Antibody substitutions against a HigA family antidote protein

Target, an addiction module antidote protein of the HigA family from an unclassified Stenotrophomonas: MQTQRRECDETQPPLHPGQILAEDFMGPHRISGRVLACALQVSHSRIFNIVSHRSAITADTALRLARYFNTSPWFWMNLQIRFDLEVAEQQVPHPAVSITPLEPSDDGADDRWDAGAW

Starting antibody Fv, heavy and light variable domains: VH: EVQLVESGGGLVQPGGSLRLSCAASGFTFSSYAMNWVRQAPGKGLEWVSWIFLKGYLIYYADSVKGRFTISRDNAKNSLSLQMNSLRDEDTAVYYCARGTFIGMTSTIDVWGQGTTVTVSS VL: DIQMTQSPSSVSASVGDRVTITCRASQGIYNELAWYQQKPGKAPKFLIYAATSLHSGVPSRFSGSGSGTDFTLTISSLQPEDFATYYCLQTPVFPLTFGGGTKVEIK

Predicted starting complex, target first:
């Protein structure tokens, strides 16, 4: 399947972590989804769903990938965080823009943390 | 044996543009993430940008987002940084740097010699 | 963004002294901290990764310790070639951030 890519295109789709897993780790090492699932001691469907962009990389999967590929688990979790935020921000405007930010306190001498006053 | 050689630095006016290049040799370039790191005169190190193996995954420092574009050409073993809308605070030595993620999310194991960018009226 | 607070900003020491440099992260980074050495006019050199692991060829007088938020680089017996500026780098979270540097000067 051909994807249209333009380096200056602002509308590029968010990068799913499964794309990095498939193209930058499995492909170069010639590792199939079946082989990877066996090596990680997880179901074939877990790996298939990640590389097909249907499922997130969970913390459990990130730990297993980190062990197998000798990466940090944070590498995988950061990919997932970036993807999730980029997907959410494609809703324009995102409903969060209507939220008024909390004003910072201008000193520490008050009792605003008294839960009883709520 | 592993070498990174930056080029393209120079004097430029505020608002101008400049393109830095880095020639890599002595290793399989396409197997490594790459970074740009800068150092203003008399100041500390500031990470600028990072690009992964095939160029799909990229991160920028907030100070350069929207103005700088990192790219790589794995067939030519080259890394590039297109710098637009340059400001006085972009004055620095710019280092090309090889990344590794073994045991860490990202780290820098090899540095080039640097190329100097001066933004001045 | 994670801020790295490095201290001291400079230290004056004599050859043979034990030198200790610290970095504090604004939030937990586990052991994902690297240390670098830089001499004037030169590119930085990689010293330590994963808080404690020495890069190949680094003399054993260098050691790293710490985890979480508090990290230390120690030079057990300072040598003339160790007068330089040292930087820490945190890596689990983009943007990557360096500490402000510690200049080790001859006393």
């Amino acid at each position: 399947m051909q994807t249209q890519r333009r380096e200056c295109d602002e509308t590029q789709p968010p990068l799913h972590p499964g794309q990095i897993l498939a193209e930058d780790f499995m492909g170069p090492h010639r590792i199939s989804g079946r082989v990877l699932a066996c090596a990680l001691q997880v179901s074939h469907s877990r790996i298939f769903n990640i590389v097909s962009h249907r499922s997130a990389i969970t913390a459990d999967t990130a730990l297993r990938l980190a062990r197998y590929f000798n990466t940090s688990p944070w590498f995988w979790m950061n990919l997932q965080i970036r993807f999730d935020l980029e997907v959410a921000e494609q809703q324009v405007p995102h409903p969060a823009v209507s939220i008024t930010p909390l004003e910072p306190s201008d000193d520490g001498a008050d009792d605003r943390w008294d839960a009883g006053a709520w | 044996e592993v070498q990174l050689v930056e080029s393209g630095g120079g004097l430029v006016q505020p608002g101008g543009s400049l393109r830095l290049s880095c020639a890599a040799s002595g290793f399989t370039f396409s197997s490594y993430a790459m970074n740009w790191v800068r150092q203003a005169p008399g100041k500390g190190l500031e990470w600028v940008s990072w690009i992964f193996l095939k160029g799909y995954l990229i991160y920028y420092a907030d100070s350069v987002k929207g103005r700088f574009t990192i790219s790589r050409d794995n067939a030519k073993n080259s890394l590039s940084l297109q710098m637009n809308s340059l400001r006085d605070e972009d004055t620095a030595v710019y280092y090309c740097a090889r990344g590794t993620f073994i045991g860490m999310t990202s780290t820098i194991d090899v540095w080039g010699q640097g190329t100097t960018v001066t933004v001045s009226s | 963004d994670i801020q790295m607070t490095q201290s001291p900003s400079s230290v004056s020491a004599s050859v043979g002294d034990r030198v200790t440099i610290t970095c504090r992260a604004s939030q937990g980074i586990y052991n994902e901290l690297a240390w670098y050495q830089q001499k004037p006019g030169k590119a930085p050199k990689f010293l330590i990764y994963a808080a404690t692991s020495l890069h190949s060829g680094v003399p054993s007088r260098f050691s790293g310790s710490g985890s979480g938020t508090d990290f230390t680089l120690t030079i057990s017996s300072l040598q003339p070639e160790d007068f330089a500026t040292y930087y820490c780098l945190q890596t689990p979270v983009f943007p990557l951030t360096f500490g402000g540097g510690t200049k080790v000067e001859i006393k």

Numbering runs sequentially along each chain. Binder residues are marked heavy or light, and all others belong to the target. The structures and binding effects described here are computed predictions, not measurements.

The site is largely helical. Target Leu15, Ile20, Phe25, Trp74, Phe75 and Leu79 supply nonpolar surface, accompanied by polar Glu23, Asp24, Asn78 and Arg82 and a loop from Asn70 to Ser72. The antibody meets it with CDR-H2, CDR-H3, CDR-L1 and CDR-L3. Each trial makes a substitution in the template, meaning the best design so far.

In trial 1, light Leu96Trp in CDR-L3 is predicted to give a better binder than the starting template. Neither side chain touches the target steadily, so the larger ring may act by repositioning its neighbours. Heavy Trp50 gains contact with Phe75, and heavy Tyr56 reaches Ile20 and hydrogen-bonds to Glu23. Meanwhile, heavy Thr105 lets go of Ser72 and Phe75, and light Tyr30 of Trp74. This variant becomes the template.

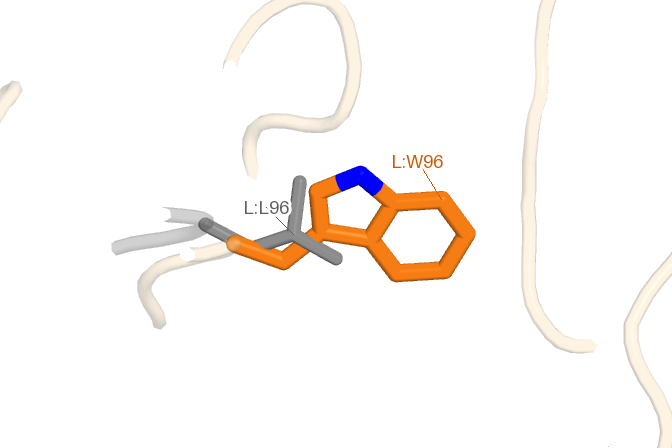
Light Leu96Trp, with the old side chain gray and the new one orange; target residues, blue in close-ups, are too distant to appear here. In every panel, a dashed line is a polar contact in that particular model; the discussion ignores those that don't recur across predictions.

Trial 2 is light Glu32Asp in CDR-L1, and the computed verdict is strongly destabilizing for binding. The glutamate hydrogen-bonds to target Ser72, whereas the variant cannot be placed reliably on the target. Aspartate keeps the charge but is one methylene shorter, which suggests that reach matters here.

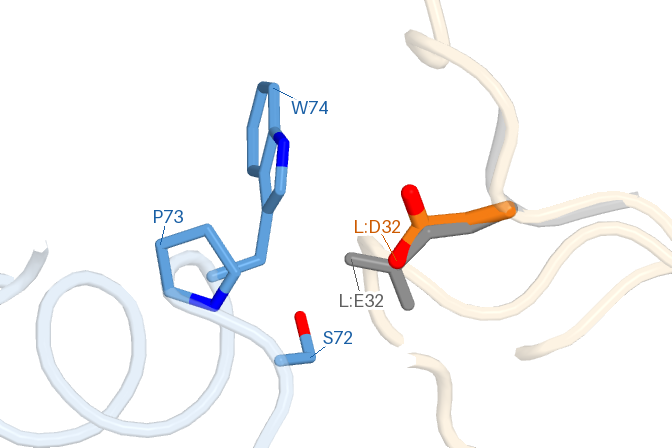
Light Glu32Asp overlaid on the template's pose, beside target Ser72, Pro73 and Trp74.

Trial 3 examines heavy Phe101Ser in CDR-H3, and the predicted result is a loss relative to the template. The phenyl ring rests against target Thr71 and Phe75, but serine finds no lasting contact. The binder shifts, and heavy Met104 loses its contacts with Arg67 and Asn70. A small polar group probably cannot replace the ring's packing surface.

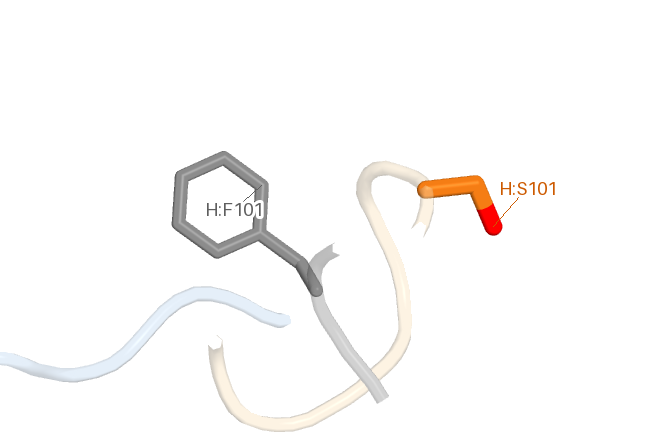
Heavy Phe101Ser, with the template overlaid on the new pose and no target residue near enough to draw.

Trial 4 sets heavy Phe101Asn against the template, and the modelled advantage goes to the template. Asparagine also fails to hold Thr71 and Phe75, and heavy Met104 no longer packs against Asn70. A somewhat larger polar side chain apparently does not make up for the ring either.

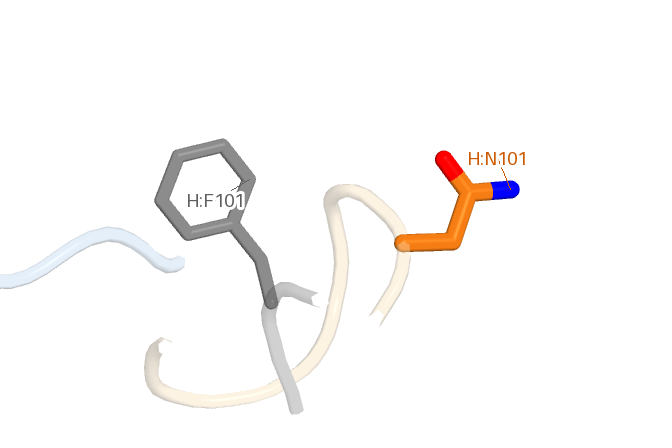
Heavy Phe101Asn, with the template overlaid on the new pose and no target residue in range.

In trial 5, light Pro92Ile in CDR-L3 is predicted to favor complex formation relative to the template. Both residues lie against target Trp74 and make a backbone hydrogen bond to Asn78. The contacts change elsewhere: light Tyr30 returns to Trp74, while heavy Met104 loses its backbone hydrogen bond to Asn70. Fuller packing around the target's indole ring may explain the gain. The template now carries light Leu96Trp/Pro92Ile.

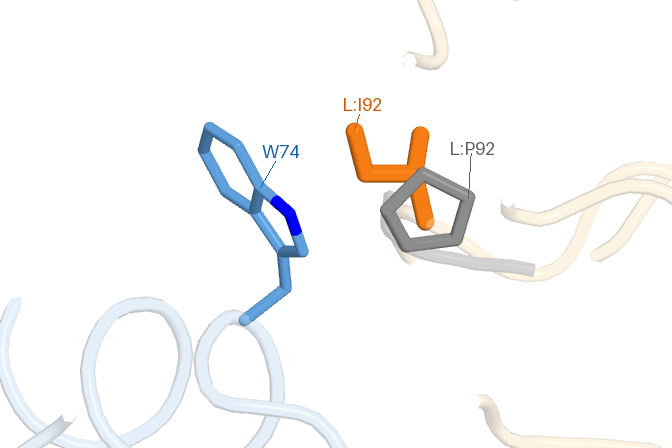
Light Pro92Ile beside target Trp74.

In trial 6, heavy Ala33Gly in CDR-H1 is expected to leave binding about unchanged. Neither residue makes a persistent target contact, so the methyl group seems to contribute little. The template keeps alanine.

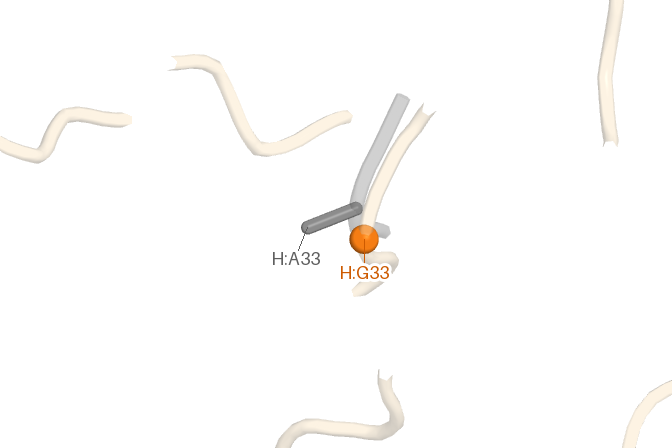
Heavy Ala33Gly, with no target residue near enough to draw.

Trial 7 is heavy Leu57Ile in CDR-H2, computed to be strongly destabilizing for binding. Leucine nestles among target Leu15, Ile20, Phe75 and Leu79, and the variant yields no dependable pose. Isoleucine has the same size but branches nearer the backbone, so this patch appears to select for shape as well as hydrophobicity.

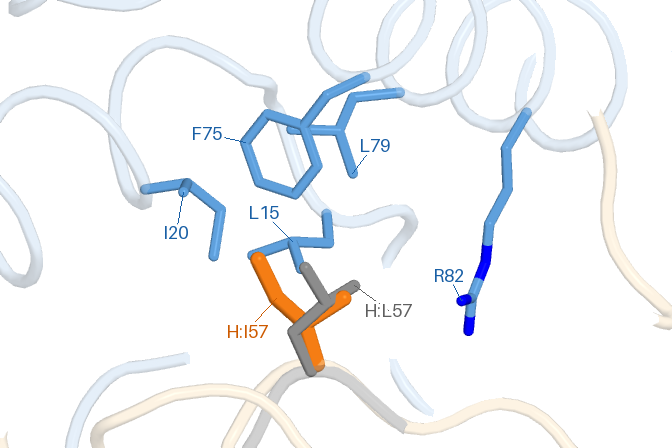
Heavy Leu57Ile overlaid on the template's pose, with target Leu15, Ile20, Phe75, Leu79 and Arg82.

Trial 8 examines heavy Leu53Ile, also in CDR-H2, and the prediction is rough parity with the template. Either isomer leans on target Asp24. Touching one polar residue plausibly demands less of shape than fitting among several nonpolar ones. Leucine stays.

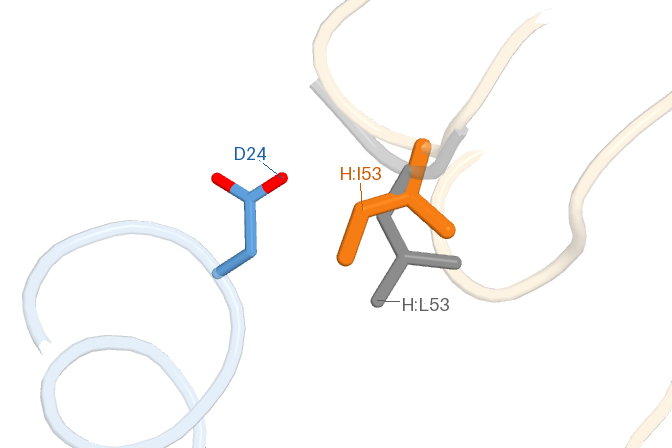
Heavy Leu53Ile beside target Asp24.

Trial 9 compares heavy Phe52Gly with the template, which holds a large predicted advantage. This CDR-H2 ring contacts target Ile20, Asp24, Phe25 and Phe75, and without it no convincing placement emerges. Glycine probably leaves a cavity and may also loosen the loop.

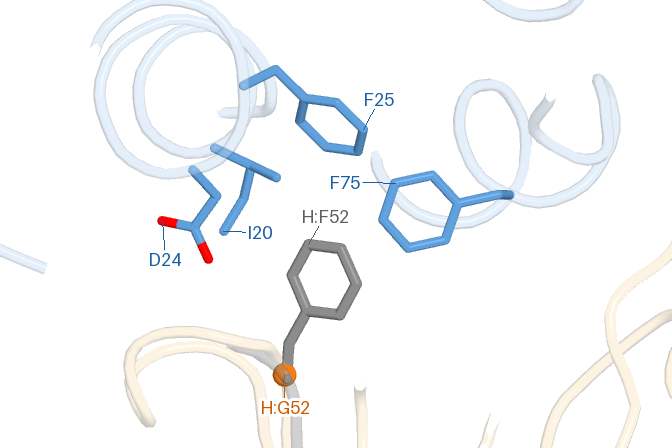
Heavy Phe52Gly overlaid on the template's pose, with target Ile20, Asp24, Phe25 and Phe75.

In trial 10, light Ile92Leu is predicted to strongly disfavor complex formation. The binder moves, and leucine touches Phe75, giving up the Trp74 packing and the backbone hydrogen bond to Asn78. Light Glu32 also loses its contact with Trp74. Proline and isoleucine both restrict the backbone more than leucine does, which may help hold this loop in position.

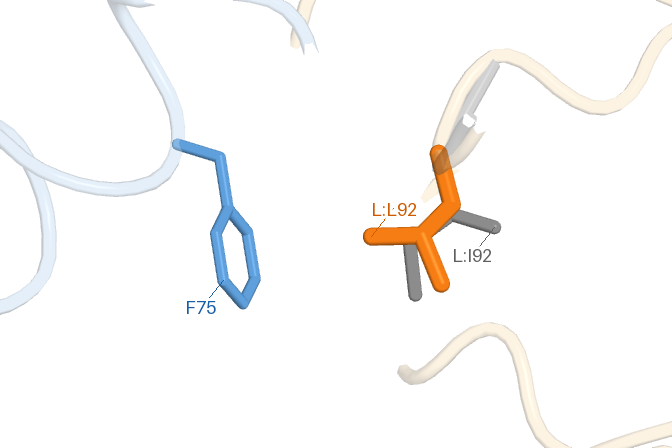
Light Ile92Leu near target Phe75, with the template overlaid on the new pose.

In trial 11, heavy Phe52Tyr is expected to make a far poorer binder than the template. Tyrosine retains Ile20 and Phe75 but loses Asp24 and Phe25. Nearby, heavy Trp50 parts from Phe75 and heavy Tyr56 from Ile20, while heavy Lys54 leaves Asp24 and gains a salt bridge to Glu23. The pocket seems to need a ring yet accommodate an added hydroxyl poorly.

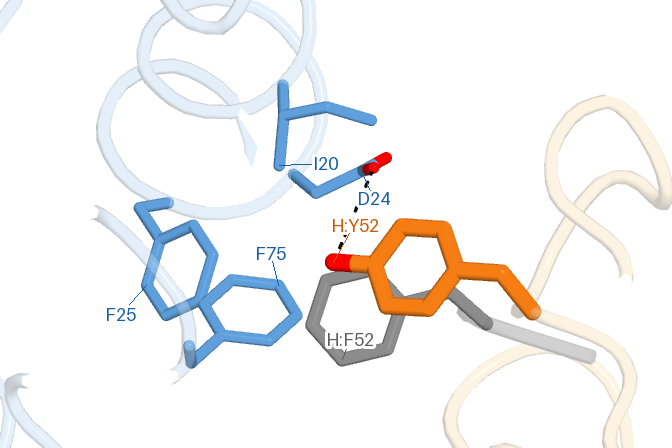
Heavy Phe52Tyr among target Ile20, Asp24, Phe25 and Phe75.

Trial 12 is heavy Leu57Phe, and the modelled effect on binding is severely destabilizing. Leucine's fit against Leu15, Ile20, Phe75 and Leu79 gives way to an uncertain pose. The ring may be too bulky, and together with the isoleucine result this points to a space suited to leucine's shape.

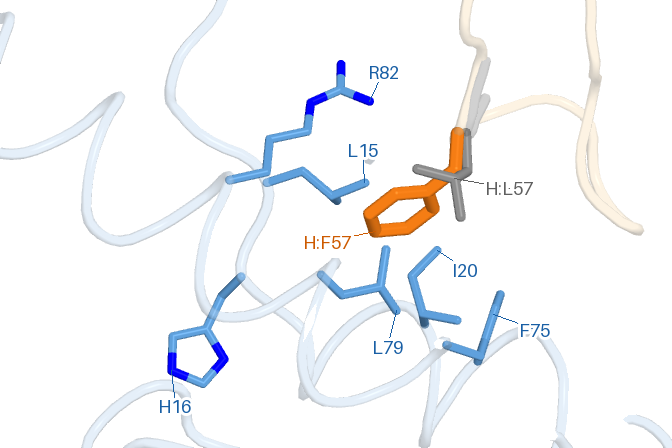
Heavy Leu57Phe overlaid on the template's pose, with target Leu15, His16, Ile20, Phe75, Leu79 and Arg82.

Trial 13 examines light Ile92Asn, and the computed result is a large loss. Asparagine holds neither Trp74 nor Asn78, and the binder shifts. Light Glu32 leaves Trp74, heavy Leu57 leaves Phe75, and heavy Lys54 loses its hydrogen bond to the Glu23 backbone. Since leucine also fares badly, the position likely needs both nonpolar character and a particular shape.

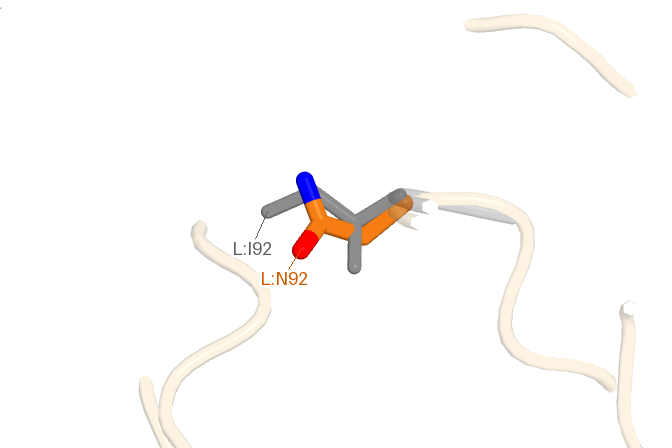
Light Ile92Asn, with the template overlaid on the new pose and no target residue in range.

Trial 14 sets heavy Tyr56Leu in CDR-H2 against the template, and the prediction is a near tie. Leucine preserves packing with target Leu15, Gln19 and Ile20, but drops the contact with Glu23 and the hydrogen bonds to Glu23 and Asp24. Heavy Lys54 gains packing against Glu23, and heavy Leu57 loses Ile20. Those hydrogen bonds may bring little net benefit, perhaps because water can replace them. Tyrosine stays.

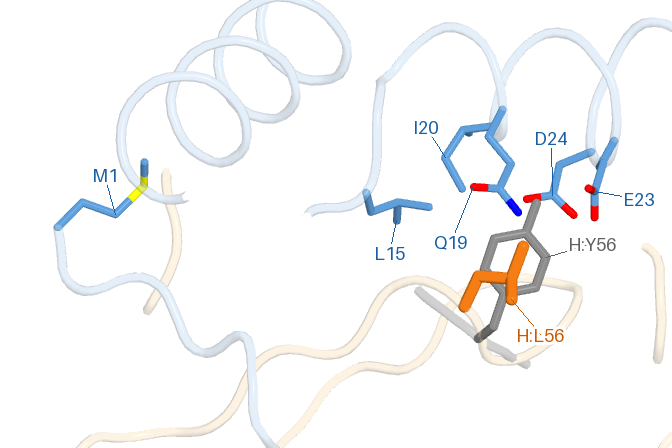
Heavy Tyr56Leu with target Leu15, Gln19, Ile20, Glu23 and Asp24.

In trial 15, heavy Met104Gly in CDR-H3 is predicted to leave complex formation essentially unaffected. Methionine touches target Ala66, whereas glycine only grazes the stretch from Asn70 to Pro73. The Ala66 contact therefore looks dispensable, though the template retains methionine.

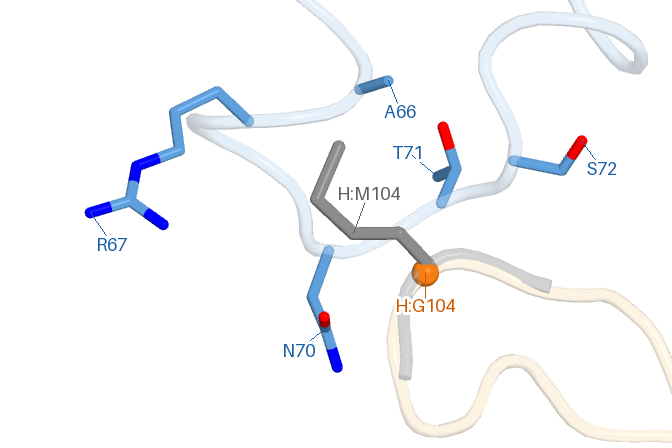
Heavy Met104Gly with target Ala66, Arg67, Asn70, Thr71 and Ser72.

In trial 16, heavy Phe101Val is expected to give a poorer binder than the template. Valine keeps Phe75 but loses Thr71, and the pose changes. Heavy Gly103 gains a backbone hydrogen bond with Asn70, but heavy Trp50 and heavy Leu57 lose Phe75, and heavy Met104 loses Ala66. Alongside serine and asparagine, this suggests that the ring's breadth matters beyond its hydrophobicity.

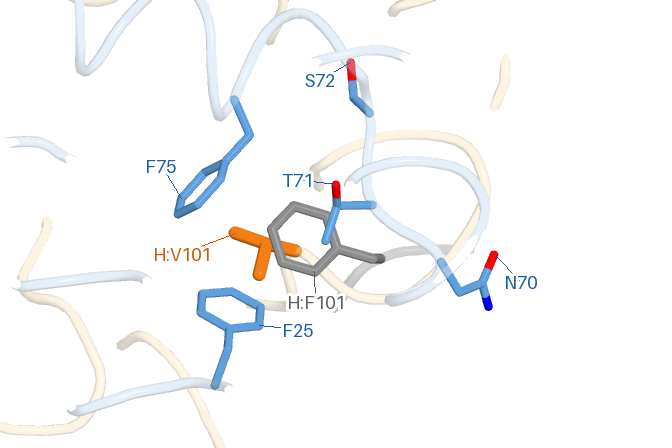
Heavy Phe101Val with target Phe25, Asn70, Thr71, Ser72 and Phe75, the template overlaid on the new pose.

The best design overall is light Leu96Trp/Pro92Ile, with the heavy chain unchanged. It is predicted to bind far better than the start, although confidence in its modelled interface is moderate.

Final sequence: VH: EVQLVESGGGLVQPGGSLRLSCAASGFTFSSYAMNWVRQAPGKGLEWVSWIFLKGYLIYYADSVKGRFTISRDNAKNSLSLQMNSLRDEDTAVYYCARGTFIGMTSTIDVWGQGTTVTVSS VL: DIQMTQSPSSVSASVGDRVTITCRASQGIYNELAWYQQKPGKAPKFLIYAATSLHSGVPSRFSGSGSGTDFTLTISSLQPEDFATYYCLQTIVFPWTFGGGTKVEIK

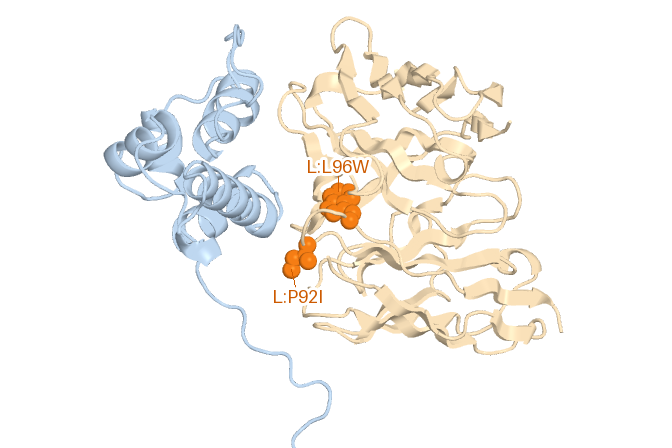
The final complex, with the target pale blue, the binder pale orange and the light Leu96Trp/Pro92Ile side chains as orange spheres.

For this target, the predictions favor closely fitted nonpolar side chains around Phe75 and Trp74. Heavy Phe52, heavy Leu57 and heavy Phe101 converge on Phe75, joined by heavy Trp50. Light Ile92 and light Tyr30 cover Trp74, light Glu32 has the length to reach Ser72, and light Trp96 seems to help indirectly. Binder backbone hydrogen bonds to Asn78 and Arg82 accompany this packing.

Heavy positions 33, 53, 56 and 104 each tolerate the one substitution tried. The predictions argue against removing or hydroxylating the ring at heavy 52, shrinking heavy 101, shortening light 32, or placing leucine or asparagine at light 92. At heavy 57 they prefer leucine to both isoleucine and phenylalanine, so at these closely packed positions even a conservative substitution deserves caution.